User: How can a small helical binder grip a site that mixes greasy helix surfaces with charged side chains? The target is an HTH tetR-type domain-containing protein from Microbacterium.

Target sequence: MTETPGHRIRDQRLDTLVRATVDEISRVGIEGASLNRIIGAAGMSKSSFYHFVDSKAALIDLVTQSLLDDVARRWTAPAAESFAGDDFWERVDVVLAELAEVSVADAALQRLGDLFAAQPDGAVGVQQQFLASVGRWVHDVLGAGRRAGQVRDDLPLDLQAQIVFAVLRTVDQWVLAHGGHRGADVGIDETEPARLLRRLLRREDRSAV

Starting minibinder: MKMSFFQYLATFFKMIRDIDDDEDFEELREFLEETYRESPIIFWAMILLGLLLFGDDDDIRDFLEDMARRH

Predicted complex (target, then binder):
């Protein structure tokens, strides 16, 4: 297997289209994004573009899937069943270390973060399917940890897992969008989300009758 | 921010599960105080996650609630 010229050309055009799409959506949001600007930035004709992708929604699905495939070549989540032992937290340590390494080195993960951040309400299509699969994985990992005695089990599992996933997703998206130490440079108010989380966690006095 | 969110989580979970005495709680306090100075969002996320995952341990729960009250 010495060469695949069509694959190389298609890969280059797909990568250009992915970058053009994420750049446009990051700049003006999904509703403001212009297919004409994206097509032009990708160097495609309109007829060529619409032969493969027939809508903005289909473009977002194609781009999302391409980025997910890129990340999957670098890292895949272990099966949730592998967390069901006394080494639960050691396995969590490995996943967190691997994700930390990927999040620093992988432009596809950064572009995914930008794309997910641009959808203010209810992800749809490939994005929704991916988020649902991550949520199921978190749920199953926590279930395994509870059965192994490594995670508290006095809460309803579905509720515990949904809140854990929501916290992880929200903070990860915020950190990806703000690039670590760039908050002060862009004038972002970091206190508002922290204030909301603090109110959720404050212990109320037991003065009720 | 000097560490990624995942590095904060890994350190936090390791410190919590290795807690044995008052010195360990003091080290965790110092880590959480530094985290708050770097990113209040990550601090509050760690408090909430700690309670959701370990809050059936009275000492851990009381410690995390005390940290929350102080901020």
């Amino acid at each position: 297997m010495t060469e695949t010229p069509g694959h190389r050309i298609r890969d280059q055009r797909l990568d250009t289209l992915v970058r053009a799409t994420v750049d446009e959506i990051s700049r003006v949001g999904i509703e403001g994004a212009s297919l004409n600007r994206i097509i032009g930035a990708a160097g495609m004709s309109k007829s060529s573009f619409y032969h493969f992708v027939d809508s903005k929604a289909a473009l977002i699905d194609l781009v999302t899937q391409s980025l997910l495939d890129d990340v999957a070549r670098r890292w895949t989540a272990p099966a949730a069943e592998s967390f069901a032992g006394d080494d639960f937290w050691e396995r969590v340590d490995v996943v967190l270390a691997e994700l930390a390494e990927v999040s620093v080195a992988d432009a596809a993960l950064q572009r995914l973060g930008d794309l997910f951040a641009a959808q203010p309400d209810g992800a749809v299509g490939v994005q929704q399917q991916f988020l649902a699969s991550v949520g199921r994985w978190v749920h199953d990992v926590l279930g395994a940890g509870r059965r192994a005695g490594q995670v508290r089990d006095d809460l309803p599992l579905d509720l515990q897992a949904q809140i854990v996933f929501a916290v992880l997703r929200t903070v990860d998206q915020w950190v990806l969008a703000h690039g670590g130490h760039r908050g002060a440079d862009v004038g972002i108010d970091e206190t508002e989300p922290a204030r909301l989380l603090r109110r959720l966690l404050r212990r109320e006095d037991r003065s009720a009758v | 921010m000097k560490m990624s969110f995942f590095q904060y989580l890994a350190t936090f979970f390791k410190m919590i599960r290795d807690i044995d005495d008052d010195e360990d709680f003091e080290e965790l306090r110092e880590f959480l105080e530094e985290t708050y100075r770097e990113s209040p969002i990550i601090f509050w996320a760690m408090i909430l996650l700690g309670l959701l995952l370990f809050g059936d341990d009275d000492d851990i729960r009381d410690f995390l609630e005390d940290m929350a009250r102080r901020h």

Advisor: It has to cover nonpolar surface without burying charges that lack partners. Here binder helices 1 and 3 supply most of the contacts. Every structure, and every gain, loss or neutral effect, is a computational estimate rather than a measurement. Each variant is compared with the reference, the best design so far.

User: What does E38Q+A45K do? Binder E38 has no lasting target contact, and A45 grazes target V167, V171 and L197.

Advisor: The predicted effect is strongly negative, with no reliable binding arrangement. Lysine probably crowds a nonpolar patch with a long, charged side chain, although the replacements are not tested separately.

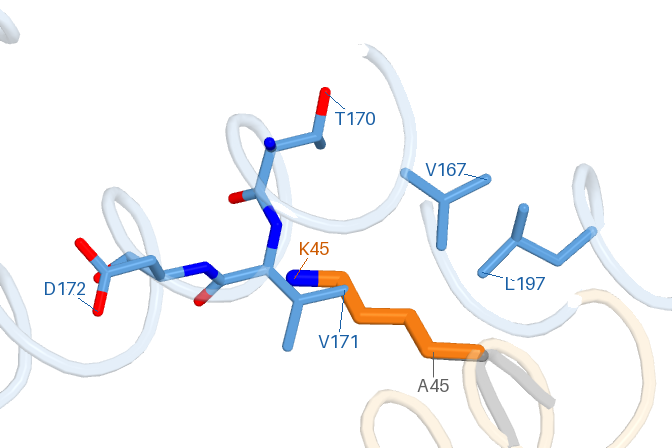
A45K near target V167, V171 and L197, with the old side chain gray, the new one orange and target residues blue. Each close-up shows one of several predicted models, with close polar atoms joined by dashes; the text counts only contacts that most of the models share.

User: And F13N? That helix 1 phenylalanine lies against target W89 and L96.

Advisor: It has a large negative predicted effect, leaving the binder's placement uncertain. Small, polar asparagine presumably cannot cover those hydrophobic residues.

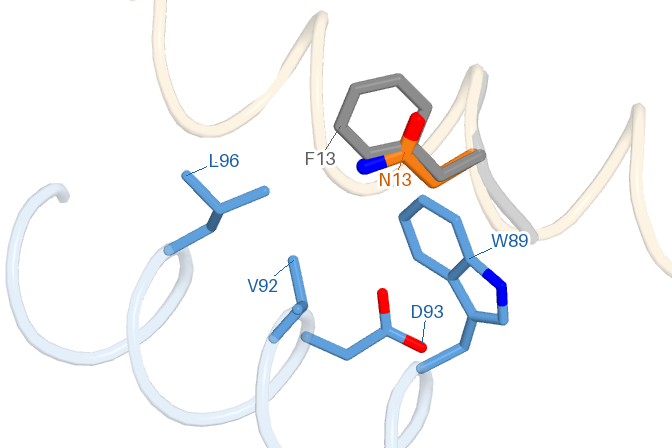
F13N beside target W89, V92, D93 and L96.

User: What about A10Y, where the alanine touches target L96?

Advisor: Here the predicted effect is positive, and this becomes the reference. Y10 reaches target D93 and A97 as well as L96, while binder F6 gains target S103. The ring likely covers surface that alanine leaves open.

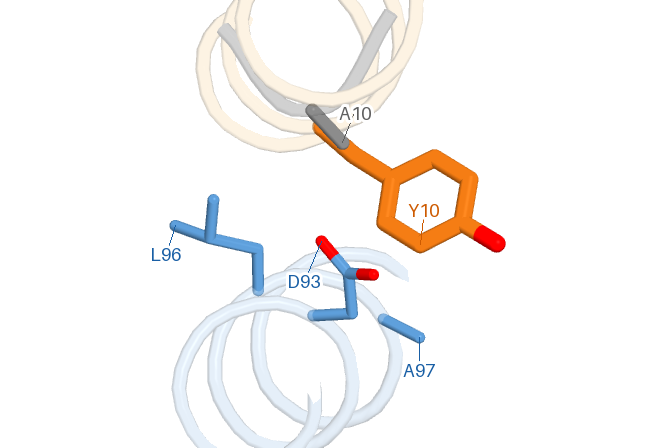
A10Y with target D93, L96 and A97.

User: How does I41E fare? In helix 3, I41 meets target V171, W174 and E190, with a backbone hydrogen bond to E190.

Advisor: The prediction is sharply negative, and no dependable pose emerges. Glutamate would bring charge against nonpolar groups and near another acid, both plausible penalties.

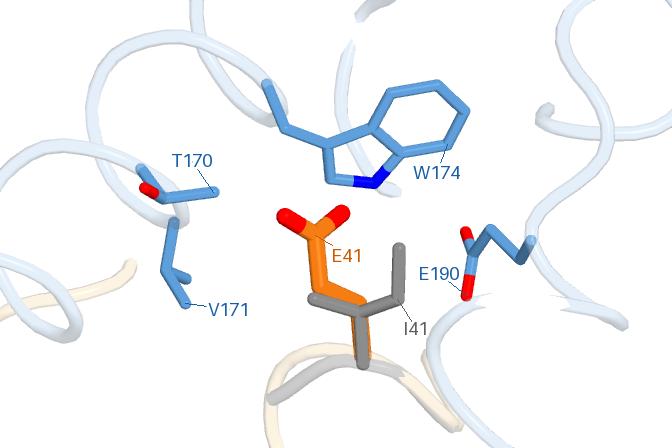
I41E near target V171, W174 and E190.

User: W44Y changes a ring resting on target A194, L197, R198 and L201. What follows?

Advisor: A positive predicted effect, so Y44 joins Y10 in the reference. Tyrosine keeps those neighbors and hydrogen-bonds to R198, while binder L48 and A68 pick up contact with L201. The smaller ring may let the surfaces settle closer together.

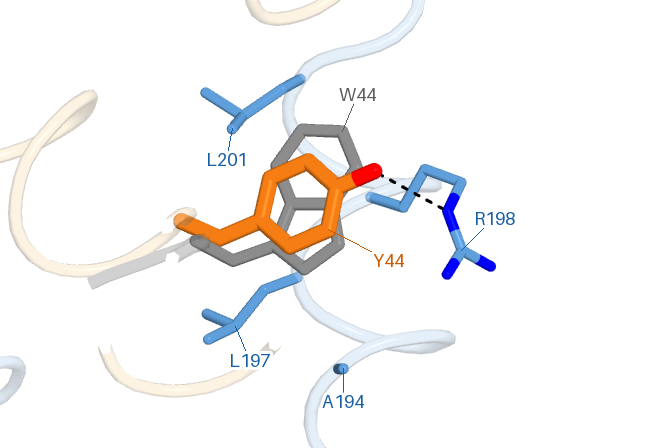
W44Y among target A194, L197, R198 and L201.

User: What happens with Q7N, where glutamine touches target A100?

Advisor: The effect is predicted to be strongly negative. N7 still touches A100; binder F5 gains target D172, and binder I41 loses target A194. These small shifts do not explain so large a drop.

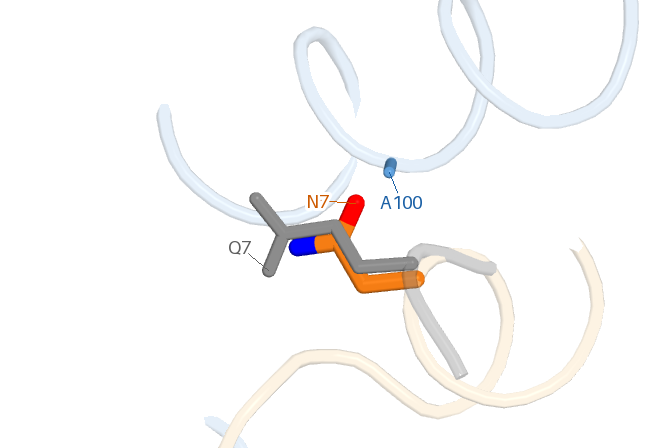
Q7N beside target A100.

User: And F54Y, at a ring that leans on target W89?

Advisor: Its predicted effect is heavily negative, with no trustworthy placement. The added hydroxyl may lack room or a hydrogen-bond partner.

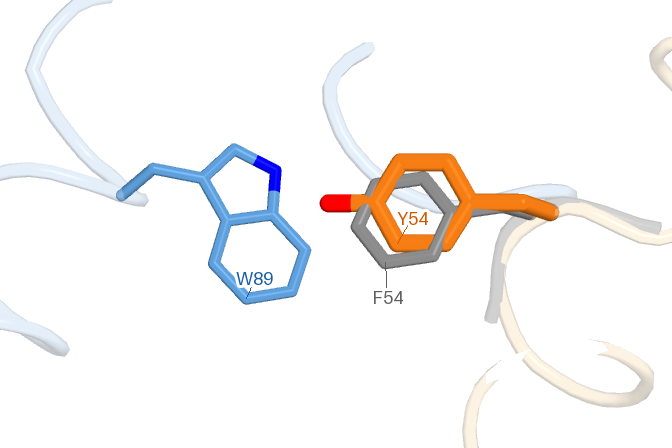
F54Y beside target W89.

User: Binder L51 hydrogen-bonds to target R152 through its backbone. What does L51Q do?

Advisor: The computed effect is large and negative, and the pose becomes uncertain. Glutamine has the same backbone, so that bond offers no explanation; lost hydrophobic bulk may be responsible.

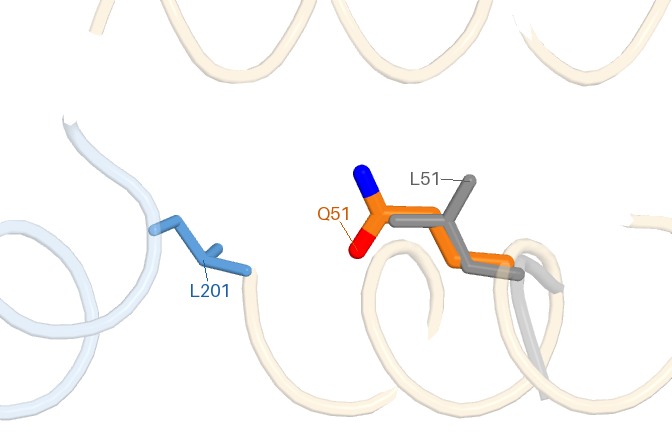
L51Q near target L201.

User: What about L53R+F54L? L53 shares a backbone hydrogen bond with target R152, and F54 contacts target W89.

Advisor: Together they have a strongly negative predicted effect and yield no convincing complex. A positive charge near R152, the missing ring beside W89, or both could be responsible.

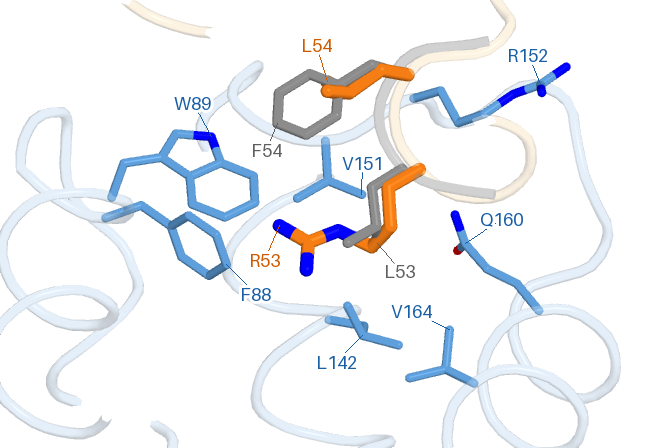
L53R+F54L with target W89, V151, R152 and V164.

User: And R17W+L52Y? R17 touches target W89 and forms a salt bridge with D93. L52 contacts target I163 and V164, and its backbone hydrogen-bonds to Q160.

Advisor: The predicted effect is very negative, without a settled pose. Tryptophan cannot make the salt bridge, and tyrosine may overfill leucine's space, but their contributions cannot be separated.

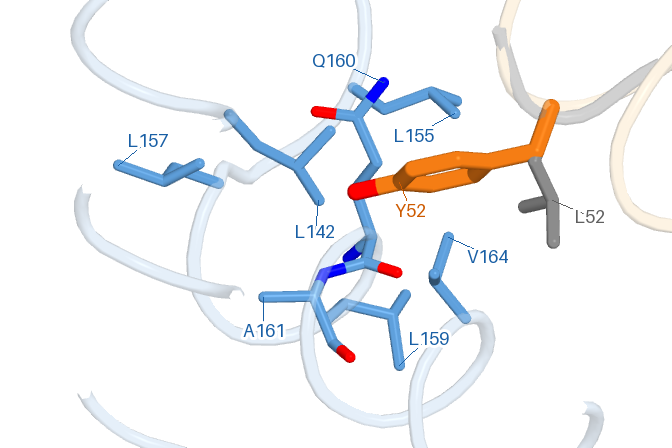
L52Y near target L142, L155, Q160 and V164.

User: How about Y10F+Y44H? Y10 covers target D93 and L96; Y44 contacts target A194, L197, R198 and L201, hydrogen-bonding to R198.

Advisor: This pair is strongly negative in the predictions, with no reliable placement. Both hydroxyls disappear, and histidine offers less nonpolar surface, so either replacement might account for it.

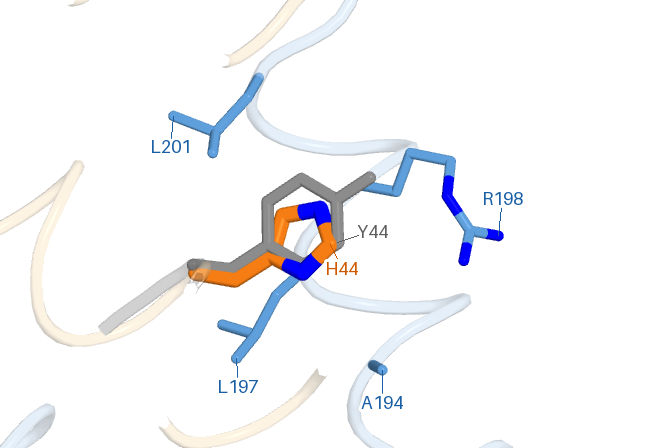
Y44H among target A194, L197, R198 and L201.

User: What comes of L51W+D56N? L51 has its backbone bond to target R152, and loop residue D56 lies against that arginine.

Advisor: The predicted effect is positive, and both enter the reference. W51 and N56 preserve those contacts. In the starting design, D56 sits near target D153 and D154, so removing its charge may ease repulsion. Tryptophan's bulk might also help, and neither can take sole credit.

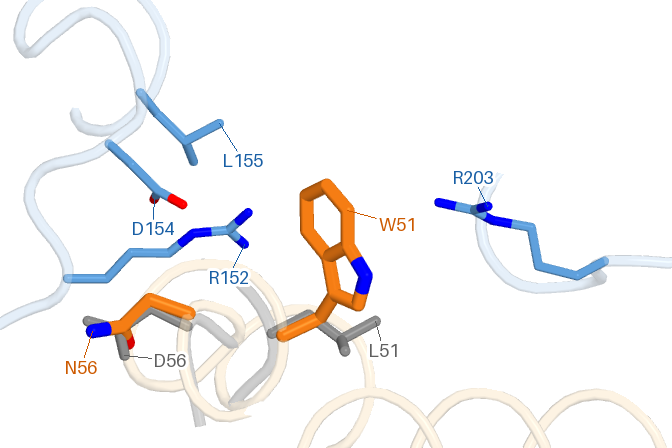
L51W+D56N with target R152, D154, L155 and R203.

User: And R17I+W51Y? R17 contacts target W89 and pairs with D93, while W51's backbone bonds to target R152.

Advisor: The result is a large negative predicted effect. I17 keeps W89 and Y51 keeps the backbone bond, but the salt bridge is gone. Binder F5, A45 and L49 gain target D172, V171 and L168, respectively, without compensating. The lost bridge is a plausible cause, though the smaller ring at 51 may contribute.

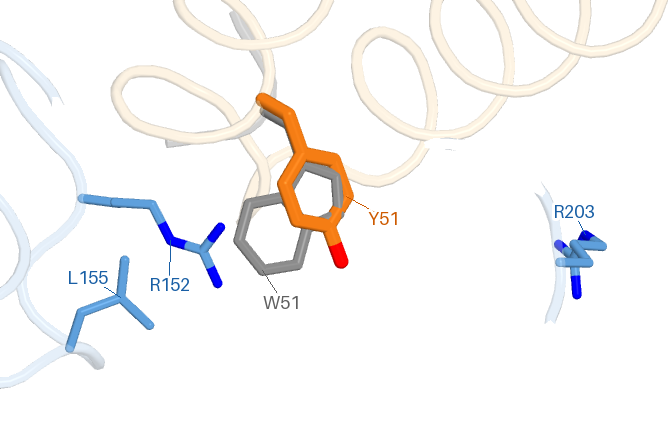
W51Y near target R152, L155 and R203.

User: What of M1H+I41V? M1 brushes target R182, and I41 now rests against target V171, W174 and L197.

Advisor: The predicted effect is neutral, so the reference stays. H1 makes no persistent contact, while V41 keeps V171 and trades W174 and L197 for E190, P193 and A194. Unlike glutamate, a smaller hydrophobic residue seems acceptable here.

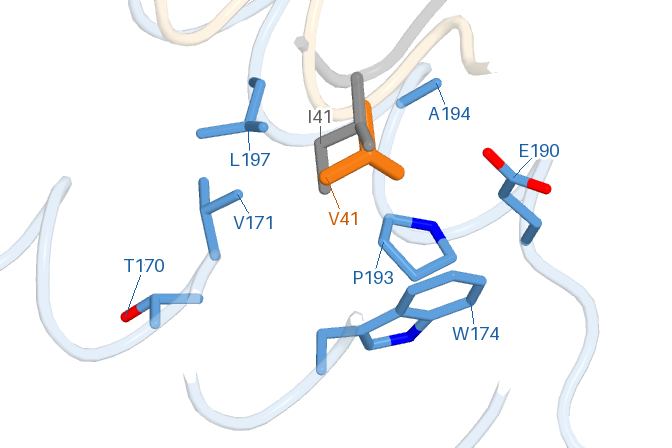
I41V with target V171, W174, E190, P193, A194 and L197.

User: How does Y10K+G55A turn out? Y10 touches target D93 and L96, and loop residue G55 only skims target R152.

Advisor: Strongly negative, by prediction, with the pose unresolved. Lysine could pair with D93 but gives up the ring over L96, and alanine may restrict the loop. Either could matter.

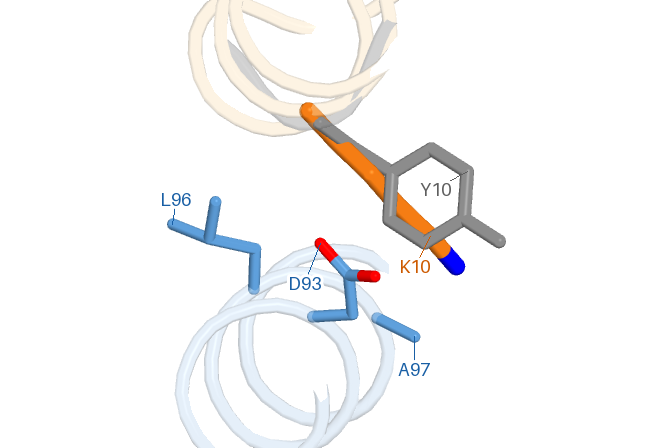
Y10K near target D93, L96 and A97.

User: What about F13I, at the phenylalanine spanning target W89 and L96?

Advisor: The predicted effect is negative by a wide margin. I13 keeps W89 but loses L96, although binder R17 gains a hydrogen bond to W89's backbone and binder A45 gains target V171. Together with F13N, this suggests that the position needs the ring's reach as well as hydrophobicity.

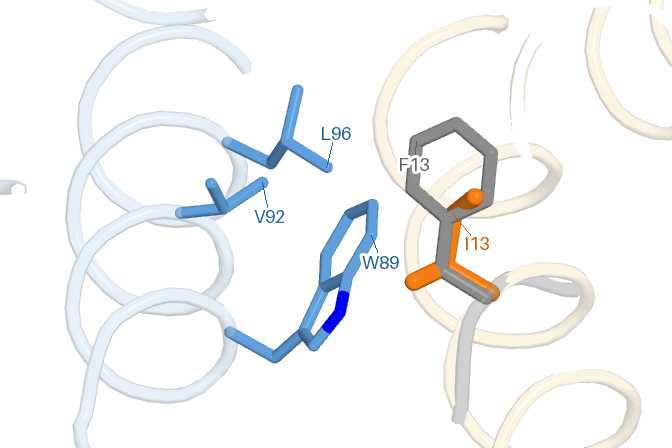
F13I beside target W89, V92 and L96.

User: And L9I+L53A? L9 touches target L96, and L53 has the backbone bond with target R152.

Advisor: Their predicted effect is negative, though less severe than the earlier losses. Both contacts survive, A53 meets target W89, and binder I41 and I42 gain target V175. However, binder F13 loses L96, suggesting a shift in packing that either replacement could cause.

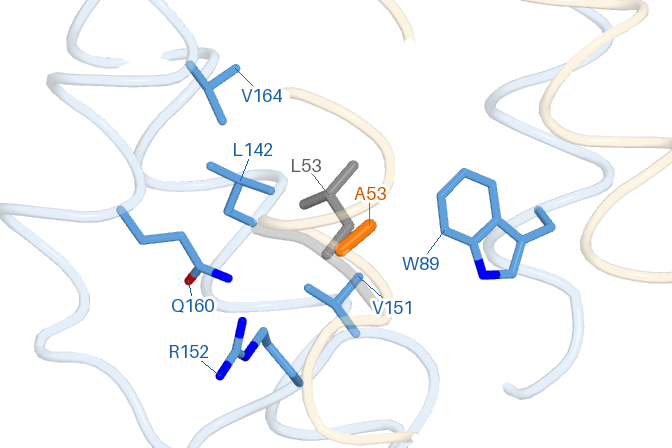
L53A with target W89, V151, R152 and V164.

User: What does N56G do, where asparagine lies against target R152?

Advisor: The predicted effect is essentially nil, and N56 is retained. Glycine makes only glancing contact with target R152 and D154. The amide therefore seems dispensable, which fits the idea that losing aspartate's charge is what matters here.

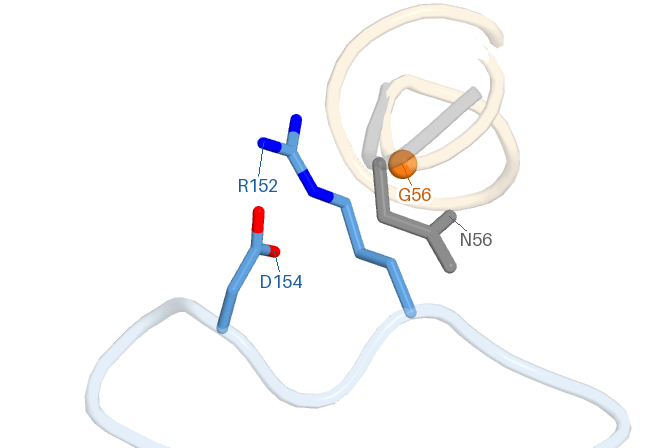
N56G near target R152 and D154.

User: Which design is best overall, and what does this target want?

Advisor: The best carries A10Y+W44Y+L51W+D56N. It is predicted to be far better than the start, with a confidently modelled interface.

Final sequence: MKMSFFQYLYTFFKMIRDIDDDEDFEELREFLEETYRESPIIFYAMILLGWLLFGNDDDIRDFLEDMARRH

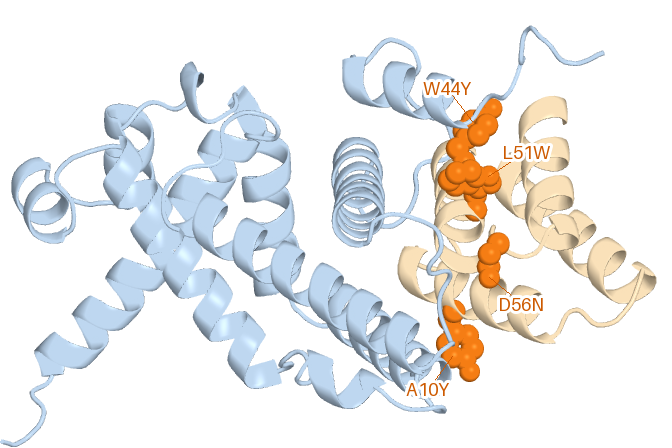
The final complex, with the target pale blue, the binder pale orange and side chains that differ from the start as orange spheres.

In binder helix 1, the predictions favor aromatic coverage of target W89 and L96 by F13 and Y10, alongside F6 and L9. They also favor glutamine over asparagine at 7 and, less certainly, R17 paired with target D93. Binder F5 covers target L168 and V171.

In helix 3, they favor a branched hydrophobic residue at 41, tyrosine at 44 against target R198 and L201, and phenylalanine at 54 beside target W89. Y44's hydrogen bond is absent from the final model, so its fit may matter more. Binder L48, L49 and L52 cover the patch formed by target I163, V164 and V167, while the backbone at 51 to 53 bonds to target R152 and Q160. Paired replacements tentatively support a large hydrophobic residue at 51 and an uncharged one at 56.

The predictions disfavor charge against the nonpolar patches, a smaller side chain at 13, glutamine at 51 and an added hydroxyl at 54.